# Antibody substitutions against a Salinivirgaceae L-dopachrome isomerase

The target was an L-dopachrome isomerase from Salinivirgaceae, possibly one domain of the full protein. The site was a largely acidic patch of helix and loop, and the binder an antibody Fv. All structures and binding outcomes here were computed, and none was measured.

Target sequence: MPYFKISMNKLLSGEQKHRALKSMHQLVVEALKKPDRFVMTSIADSQAMHFGLSDDPVAFVEFKSIGLPDTKALSAAICDLIMKEFDIEPDRVYIEFVDEPRNMFGHNRTTFEK

Starting Fv: VH: QVQLVQSGAEVKKPGSSVKVSCKASGGTSGSNLISWVRQAPGQGLEWMGWIMLFTGDTNYAQKFQGRVIITADESSNTAYMELNSLKSEDTAVYYCAKKVRIKVLIGGKETSISILIWGQGTMVTVSS VL: DIVLTQTPLSLPVSLGDQASISCRSSQSLVLSNGTTYFHWYLQKPGQSPKLLIYKVSNRLSGVPDRFSGSGSGTDFTLKISRVEAEDLGVYFCSQRDITYRYTFGAGTKLELK

Predicted starting complex, target first:
């Protein structure tokens, strides 16, 4: 159910992407306690982006899940990951958190509604 | 240009408190992080903590936890550092330093880096 | 906390000498992004610290090319190929982590013999 995507204007190597995707996965599992098999991570690098009329390094994060506790702590952890992995400063990171109802999250021709 | 102007020198007695101000002017940096660093006479630099001016969030060095209080007035772009229960070993020059982003060339490519711009320092003397 | 150990603490020189200052970290400073937030500052008497070298080896604009920084992991070096009078003062190494907590070396005083 979790989907964690980072979009940025920096160009990354394949190795940087693979390492970062693993770190992102680990962050989701530790924060949300979701099974590995339902965690999806994504990186979109080299995007045309401005923030405050500046093309300095910038990132936009989509963090979607069924159940989203403590978004302040998640914001800090995501910013720490982004600084560590991409050298993008927290004041140039926006995060959109979305707490989805089960019926609004589709998978395998159905939803997670029970 | 970012400039940091600090309050004037102070002479204090042991057991009292001091509050040093740091007014930032100029620049359009997105970061509002201001650190406080002290330097005892003839000694090295010692990081005390920082504040995010926009949010008021703080982070303190373990040595100063419980004795230092860093605050901000966002409307005047001013940070404050208050050190309580002063002792003679607290005699030092106290600096504020602001994180600013500058553009540099690395391999012919324009790149942004973050550096510290320092205030002029404030001498605090704790007389026994 | 990370500890930076500078050697020597005092470095007497004659003008024109080569100077070499060492800084050793208690743990590796290399991040997964390949970056090391390790910097060198010069503090002249009565002045605040001024940045010379950022991210190990990069000279700030206006810093003469006689200054060079090198190193990786835990061991870092600042070299001055030919010392001039304006280079005298105290040199500090510094590092910061991803949360902007800073550590400084004790300083190396570059002074005339």
């Amino acid at each position: 159910m979790p989907y964690f995507k980072i979009s940025m204007n920096k160009l990354l190597s394949g190795e940087q992407k693979h390492r970062a995707l693993k770190s992102m996965h680990q962050l989701v599992v530790e924060a949300l306690k979701k099974p590995d098999r339902f965690v999806m991570t994504s990186i979109a690098d080299s995007q045309a982006m401005h923030f405050g009329l500046s093309d300095d390094p910038v990132a936009f994060v989509e963090f979607k899940s069924i159940g989203l506790p403590d978004t302040k702590a998640l914001s800090a952890a995501i910013c720490d990951l982004i600084m560590k992995e991409f050298d993008i400063e927290p004041d140039r990171v926006y995060i959109e958190f979305v707490d989805e109802p089960r019926n609004m999250f589709g998978h395998n021709r159905t939803t997670f509604e029970k | 240009q970012v400039q940091l102007v600090q309050s004037g020198a102070e002479v204090k007695k042991p057991g009292s408190s001091v509050k040093v101000s740091c007014k930032a002017s100029g620049g359009t940096s997105g970061s509002n992080l201001i650190s406080w660093v002290r330097q005892a006479p003839g000694q090295g630099l010692e990081w005390m903590g920082w504040i995010m001016l926009f949010t008021g969030d703080t982070n303190y060095a373990q040595k100063f936890q419980g004795r230092v209080i860093i605050t901000a007035d966002e409307s005047s772009n001013t940070a404050y550092m208050e050190l309580n229960s002063l002792k003679s070993e607290d005699t030092a020059v106290y600096y504020c330093a602001k994180k600013v982003r500058i553009k540099v060339l690395i391999g012919g490519k324009e790149t942004s880096i973050s550096i510290l711009i320092w205030g002029q320092g404030t001498m605090v003397t704790v007389s026994s | 906390d990370i500890v930076l150990t500078q050697t020597p603490l005092s470095l007497p020189v004659s003008l024109g000498d080569q100077a070499s200052i060492s800084c050793r970290s208690s743990q590796s400073l290399v991040l997964s992004n390949g970056t090391t937030y390790f910097h060198w500052y010069l503090q002249k008497p009565g002045q605040s610290p001024k940045l010379l070298i950022y991210k190990v080896s990069n000279r700030l604009s206006g810093v003469p090319d006689r200054f060079s920084g090198s190193g990786s992991g835990t061991d870092f070096t600042l070299k001055i190929s030919r010392v001039e009078a304006e280079d005298l003062g105290v040199y500090f190494c510094s590092q910061r982590d991803i949360t902007y907590r800073y550590t400084f070396g004790a300083g190396t005083k570059l002074e005339l013999k």

H: and L: mark the antibody's heavy and light chains, each numbered sequentially, and unprefixed residues belong to the target. Initially, the light chain covered helical D80, M83, K84 and E85 and loop residue D87, while CDR-H3 met loop residues D56, E89, D91 and R92. Each trial was compared with the best design so far, called the working design.

## H:S114T

H:S114, in CDR-H3, hydrogen-bonded to E89. Upon substitution, the complex was predicted to form about as readily. Threonine kept the hydroxyl and its bond, though H:R101 lost its salt bridge to E89. Serine was retained.

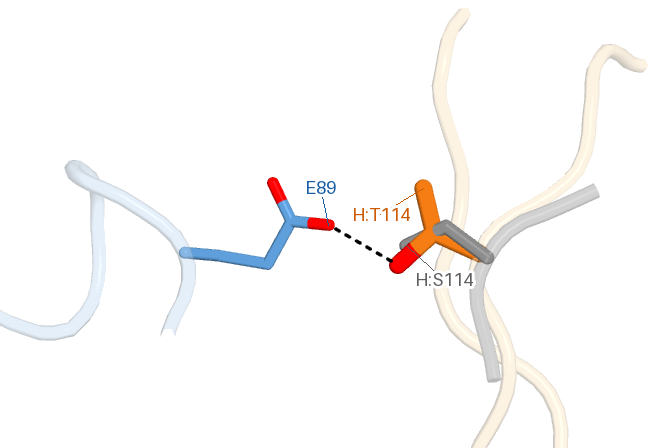
H:S114T beside E89, with the old side chain gray, the new one orange and target residues blue. Only one of the repeated predictions is pictured each time, with dashes for its possible hydrogen bonds; the discussion ignores those that don't recur across predictions.

## L:N33S

L:N33, in CDR-L1, hydrogen-bonded to the backbone of M83 and K84 and lay against K84 and E85. As a result of the substitution, predicted affinity was gained. Serine kept the main-chain bond to K84 and contact with E85, while L:T35 gained a hydrogen bond to D87. A smaller side chain may have let the loop settle against the helix. L:N33S was carried forward.

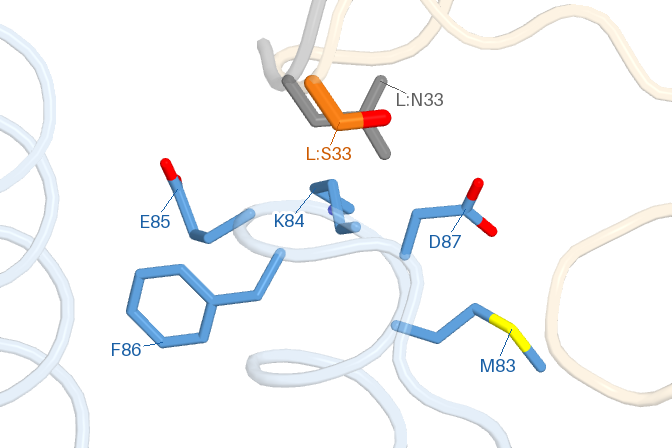
L:N33S with M83, K84, E85 and D87.

## H:R101K + L:I98D + L:Y100F

H:R101, in CDR-H3, paired with acidic loop residues and touched R92. In CDR-L3, L:I98 rested on D80 and M83, while L:Y100 touched M83 and P90 and hydrogen-bonded to E89. For this variant, predicted binding deteriorated sharply, and no reliable pose emerged. Placing a carboxylate near D80 and removing the tyrosine hydroxyl were plausible, inseparable causes. The set was dropped.

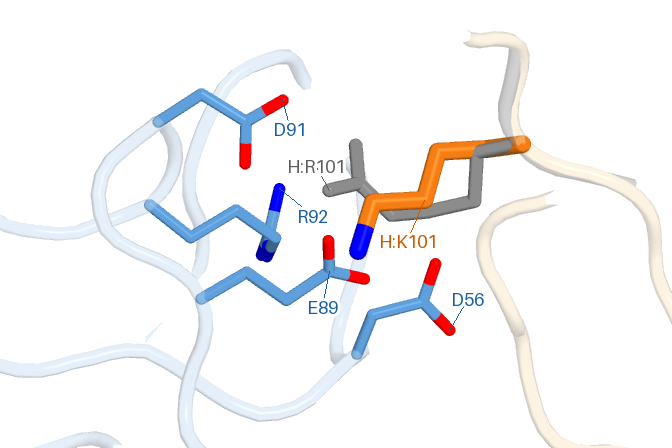
H:R101K laid onto the earlier pose, with E89, D91 and R92.

## H:E110D + L:L31Y + L:I98V

H:E110, in CDR-H3, had no stable contact, L:L31 in CDR-L1 grazed K84, and L:I98 rested on D80 and M83. Upon these substitutions, the modelled complex formed more readily. Tyrosine lay against K84, valine touched D80, M83 and K84, and aspartate stayed uninvolved. Better packing around the lysine's hydrocarbon stem may have helped, although no substitution was isolated. All three joined the working design.

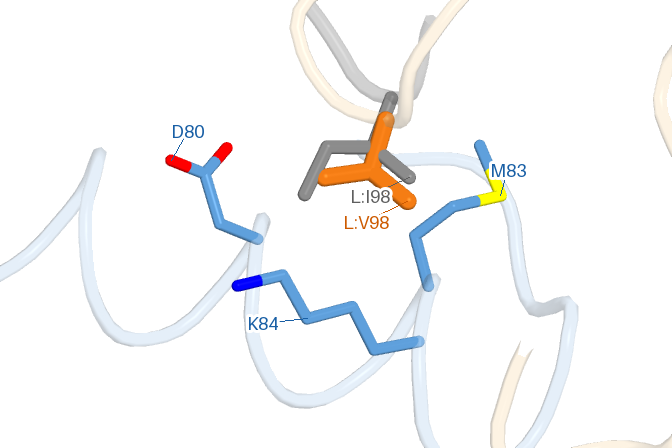
L:I98V with D80, M83 and K84.

## H:G30K + L:R96Y + L:Y100Q

H:G30, in CDR-H1, brushed D91, and L:R96, in CDR-L3, brushed M83 and E89. L:Y100 contacted M83, P90 and E89. With these substitutions, predicted affinity was lost. Lysine made only glancing contacts and L:Y96 packed against M83, but glutamine held nothing steadily. Losing the ring at L:100 may have outweighed the new packing. None was kept.

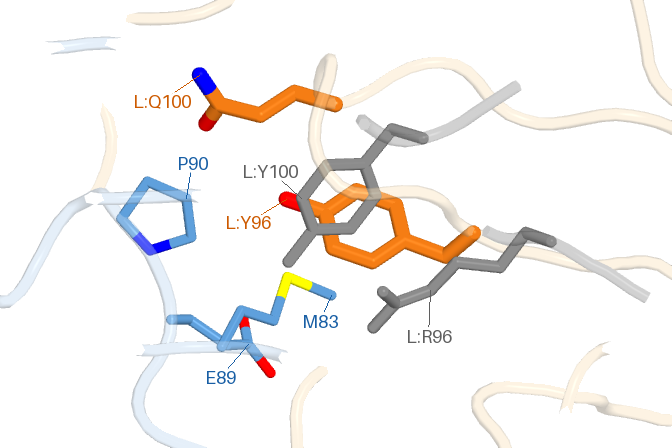
L:Y100Q and L:R96Y with M83, E89 and P90.

## H:R101G + L:S32Y + L:T35R

H:R101 formed a salt bridge with D91. In CDR-L1, L:S32 made main-chain bonds to R19 and K84, and L:T35 hydrogen-bonded to D87. For this variant, binding probably deteriorated greatly, and the Fv could not be placed with confidence. Removing the salt bridge or crowding CDR-L1 could each have been responsible. The set was discarded.

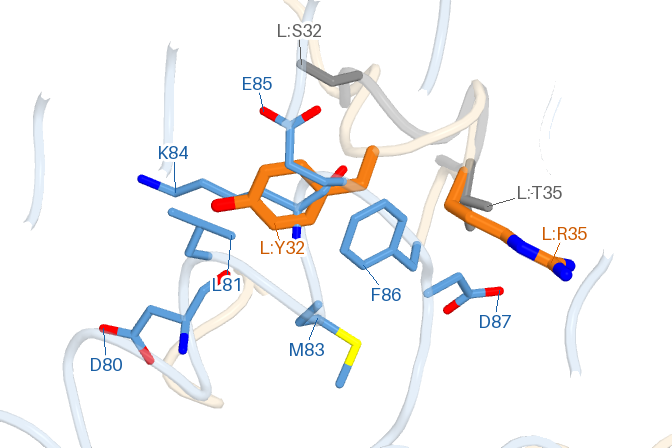
L:S32Y and L:T35R laid onto the earlier pose, with K84, E85 and D87.

## L:V98G

L:V98 sat against D80, M83 and K84. Upon substitution, the complex was predicted to form far less readily. Glycine only skimmed the target, and L:Y37 lost its packing against D87. Removing the side chain probably left a gap and loosened CDR-L3. Valine stayed.

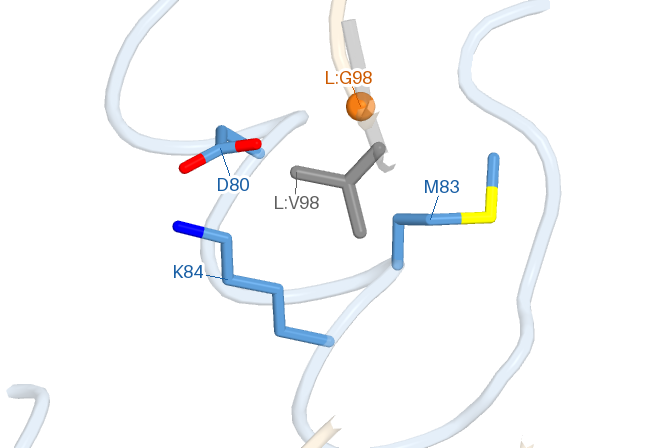
L:V98G with D80, M83 and K84.

## L:T99K

L:T99, in CDR-L3, scarcely reached D80. As a result of the substitution, computed affinity was gained. Lysine lay against D80 and formed a salt bridge with it, so length and positive charge apparently suited this carboxylate. L:T99K was adopted.

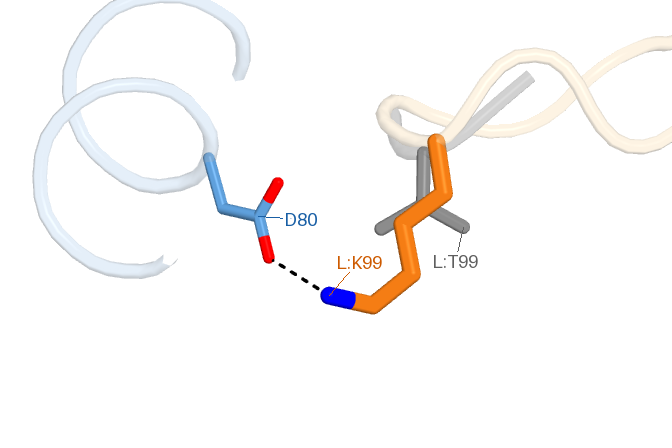
L:T99K beside D80.

## H:T55N + H:S114T + L:F38L

H:T55 in CDR-H2 and L:F38 in CDR-L1 lacked stable target contacts, while H:S114 hydrogen-bonded to E89. For this variant, binding probably improved. Asparagine grazed K72, threonine added packing to its E89 bond, and leucine made no steady contact. L:R96 gained a salt bridge to E89 as H:K99 lost one to D91. H:S114T alone had been neutral earlier, so the source of the gain was unclear. All three were carried forward.

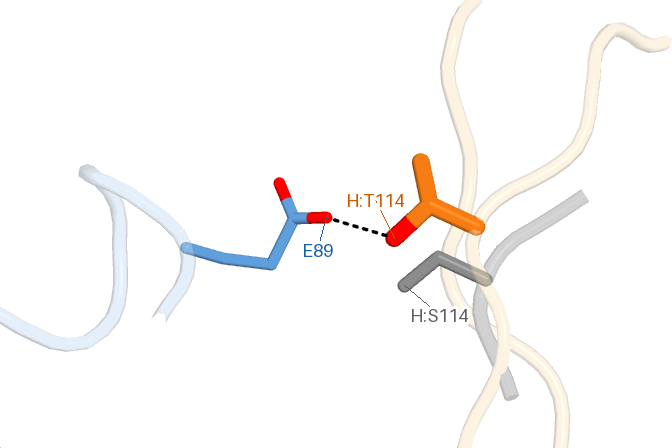
H:S114T beside E89.

## H:D57Y + L:V98S + L:Y100V

H:D57, in CDR-H2, formed a salt bridge with K72, L:V98 packed against the helix, and L:Y100 contacted M83, P90 and E89. Upon these substitutions, the modelled complex formed much less readily. Tyrosine touched K72 without a charge pair, serine hydrogen-bonded to D80 but left M83, and L:V100 made no lasting contact. Lost cover over M83 probably contributed. The working design stood.

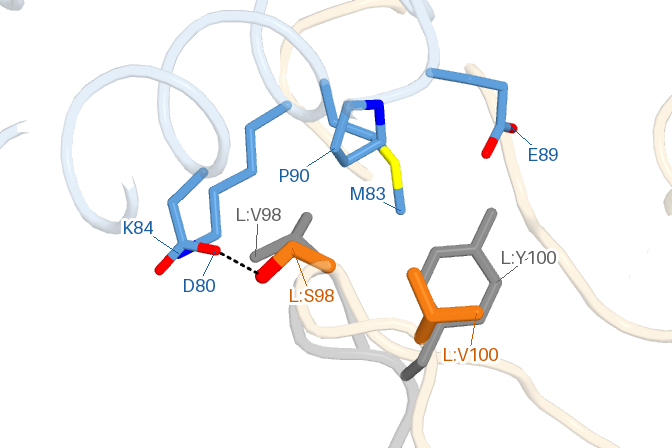
L:V98S and L:Y100V with D80, M83, E89 and P90.

## L:S33R

L:S33 hydrogen-bonded to the K84 backbone and nestled against E85 and F86. As a result of the substitution, much predicted affinity was lost. Arginine only brushed Q16, R19 and E85, and neighbouring L:S32 and L:T35 lost packing. It was probably too large for this snug position, despite the acids nearby. Serine stayed.

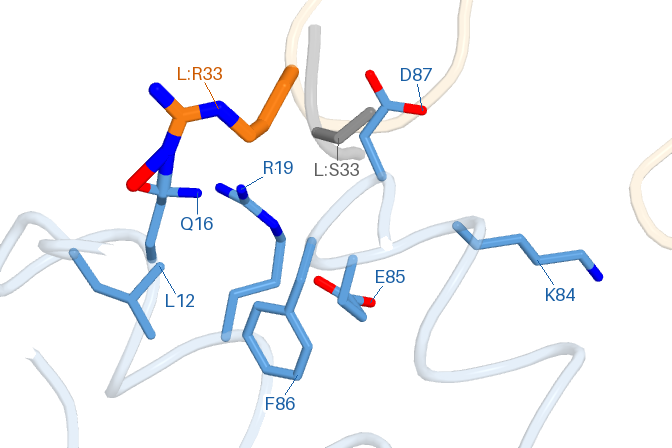
L:S33R with Q16, R19, K84 and E85.

## H:R101E + H:K103N + L:K99Y

H:R101, H:K103 in CDR-H3 and L:K99 formed salt bridges with D91, D56 and D80, respectively. For this variant, predicted binding deteriorated severely, leaving no dependable pose. Removing these positive charges and adding a negative one probably spoiled the match to the acidic surface. None was retained.

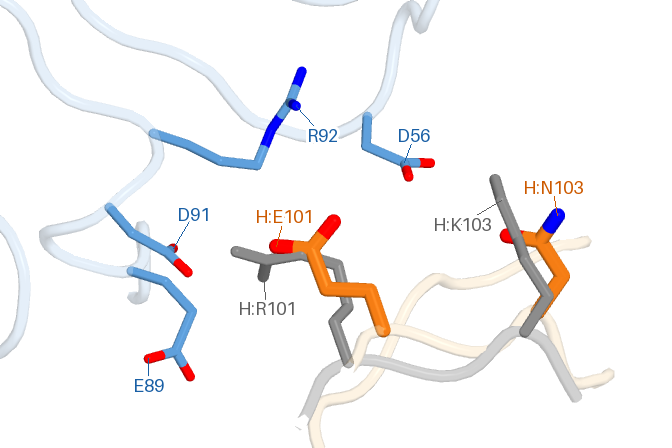
H:R101E and H:K103N laid onto the earlier pose, with D56, D91 and R92.

## L:K99I

L:K99 touched D80 and paired with its charge. Upon substitution, the complex was predicted to form less readily. Isoleucine, like the original threonine, hardly reached D80, supporting the need for a long, charged side chain. Lysine stayed.

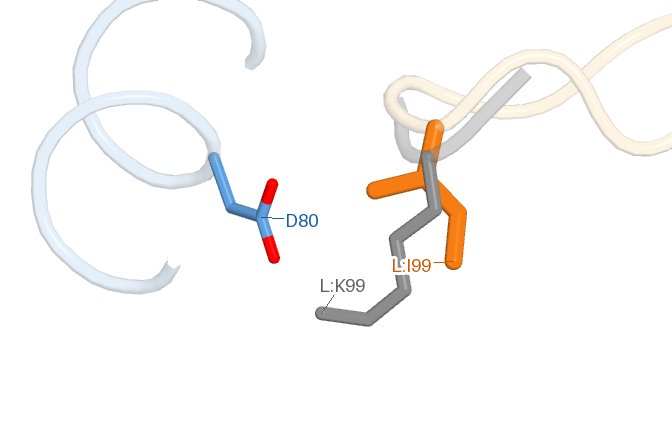
L:K99I beside D80.

## L:V98G

L:V98, now beside L:K99, still rested on D80, M83 and K84. As a result of the substitution, computed affinity fell steeply. Glycine made a main-chain bond to D80, but L:K99 and L:Y37 lost packing and H:T114 lost its E89 bond. Valine seemed to support the surrounding interface and was kept.

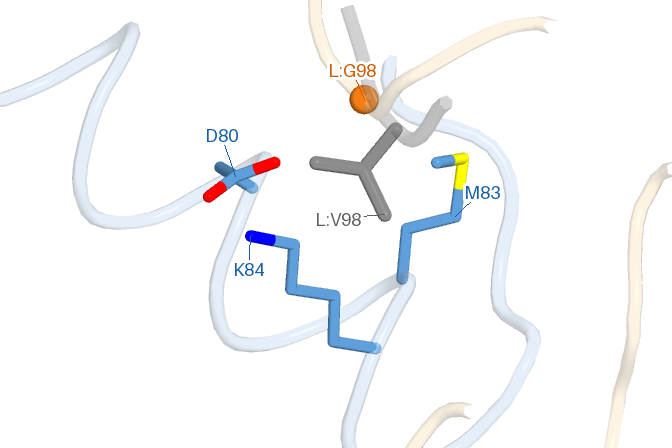
L:V98G with D80, M83 and K84.

## H:T114I + L:S33I + L:K55I

H:T114 hydrogen-bonded to E89, L:S33 bonded to the K84 backbone, and L:K55, in CDR-L2, formed a salt bridge with D87. For this variant, binding probably deteriorated greatly. All these polar links vanished: H:I114 merely touched E89, L:I33 shifted to D87, and L:I55 had no stable partner. L:S32 also lost its K84 bond, suggesting that bulk at L:33 again displaced the loop. The set was dropped.

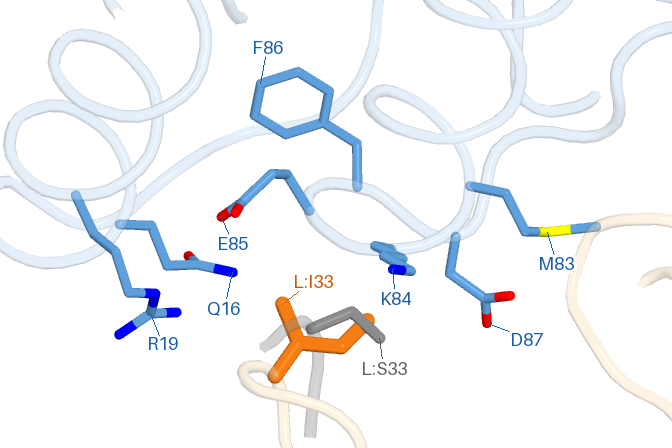
L:S33I with K84, E85, F86 and D87.

## H:D57T + L:Y31F + L:S32G

H:D57 paired with K72, L:Y31 lay against K84, and L:S32 bonded to R19, K84 and E85. Upon these substitutions, the modelled complex formed less readily. Phenylalanine packed against M83 and K84, and glycine kept the main-chain bonds, but the K72 salt bridge and the E85 hydrogen bond disappeared. Either loss could have mattered. None was adopted.

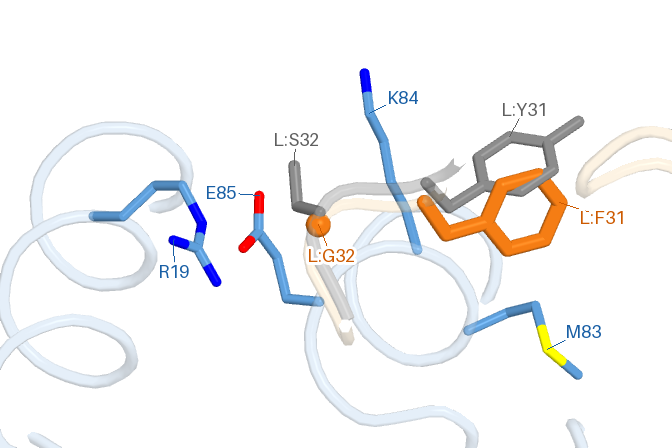
L:S32G and L:Y31F with R19, M83, K84 and E85.

## H:T114V

H:T114 both touched and hydrogen-bonded to E89. As a result of the substitution, predicted affinity was neither gained nor lost. Valine kept the packing without the bond, and L:T35 gained a bond to D87. The hydroxyl therefore seemed dispensable, though threonine remained.

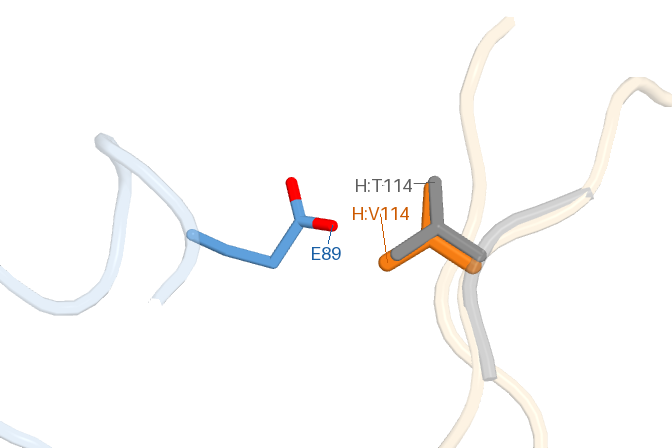
H:T114V beside E89.

## The final design and what the target wants

The best design carried H:T55N + H:E110D + H:S114T + L:L31Y + L:N33S + L:F38L + L:I98V + L:T99K. It was predicted to bind far better than the starting Fv, with a confidently modelled interface.

Final Fv: VH: QVQLVQSGAEVKKPGSSVKVSCKASGGTSGSNLISWVRQAPGQGLEWMGWIMLFNGDTNYAQKFQGRVIITADESSNTAYMELNSLKSEDTAVYYCAKKVRIKVLIGGKDTSITILIWGQGTMVTVSS VL: DIVLTQTPLSLPVSLGDQASISCRSSQSLVYSSGTTYLHWYLQKPGQSPKLLIYKVSNRLSGVPDRFSGSGSGTDFTLKISRVEAEDLGVYFCSQRDVKYRYTFGAGTKLELK

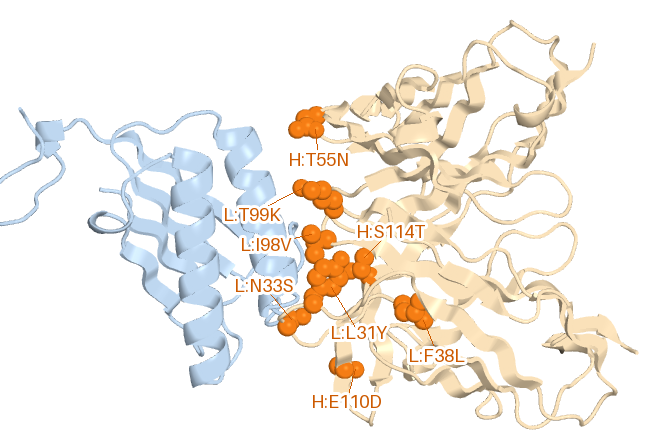
The final complex, with the target pale blue, the binder pale orange and side chains that differ from the start as orange spheres.

The predictions favored a small serine at L:33 against the K84 backbone, a compact hydrophobic residue such as valine at L:98 over D80, M83 and K84, and lysine at L:99 for D80. Single substitutions supported each preference, whereas H:114 tolerated serine, threonine or valine.

Evidence from combined substitutions was less direct. It favored tyrosine at L:100 across M83, P90 and E89, an aromatic ring at L:31 against K84, and serine at L:32 beside E85. It also favored complementary charges: H:R101 for D91, H:K103 for D56, L:K55 for D87, L:R96 for E89 and H:D57 for K72. H:K99 also paired with E89 but was never varied.

The modelled outcomes argued against bulk at L:33, glycine at L:98, losing the ring at L:100, and stripping positive charge from the loops facing the target's acids.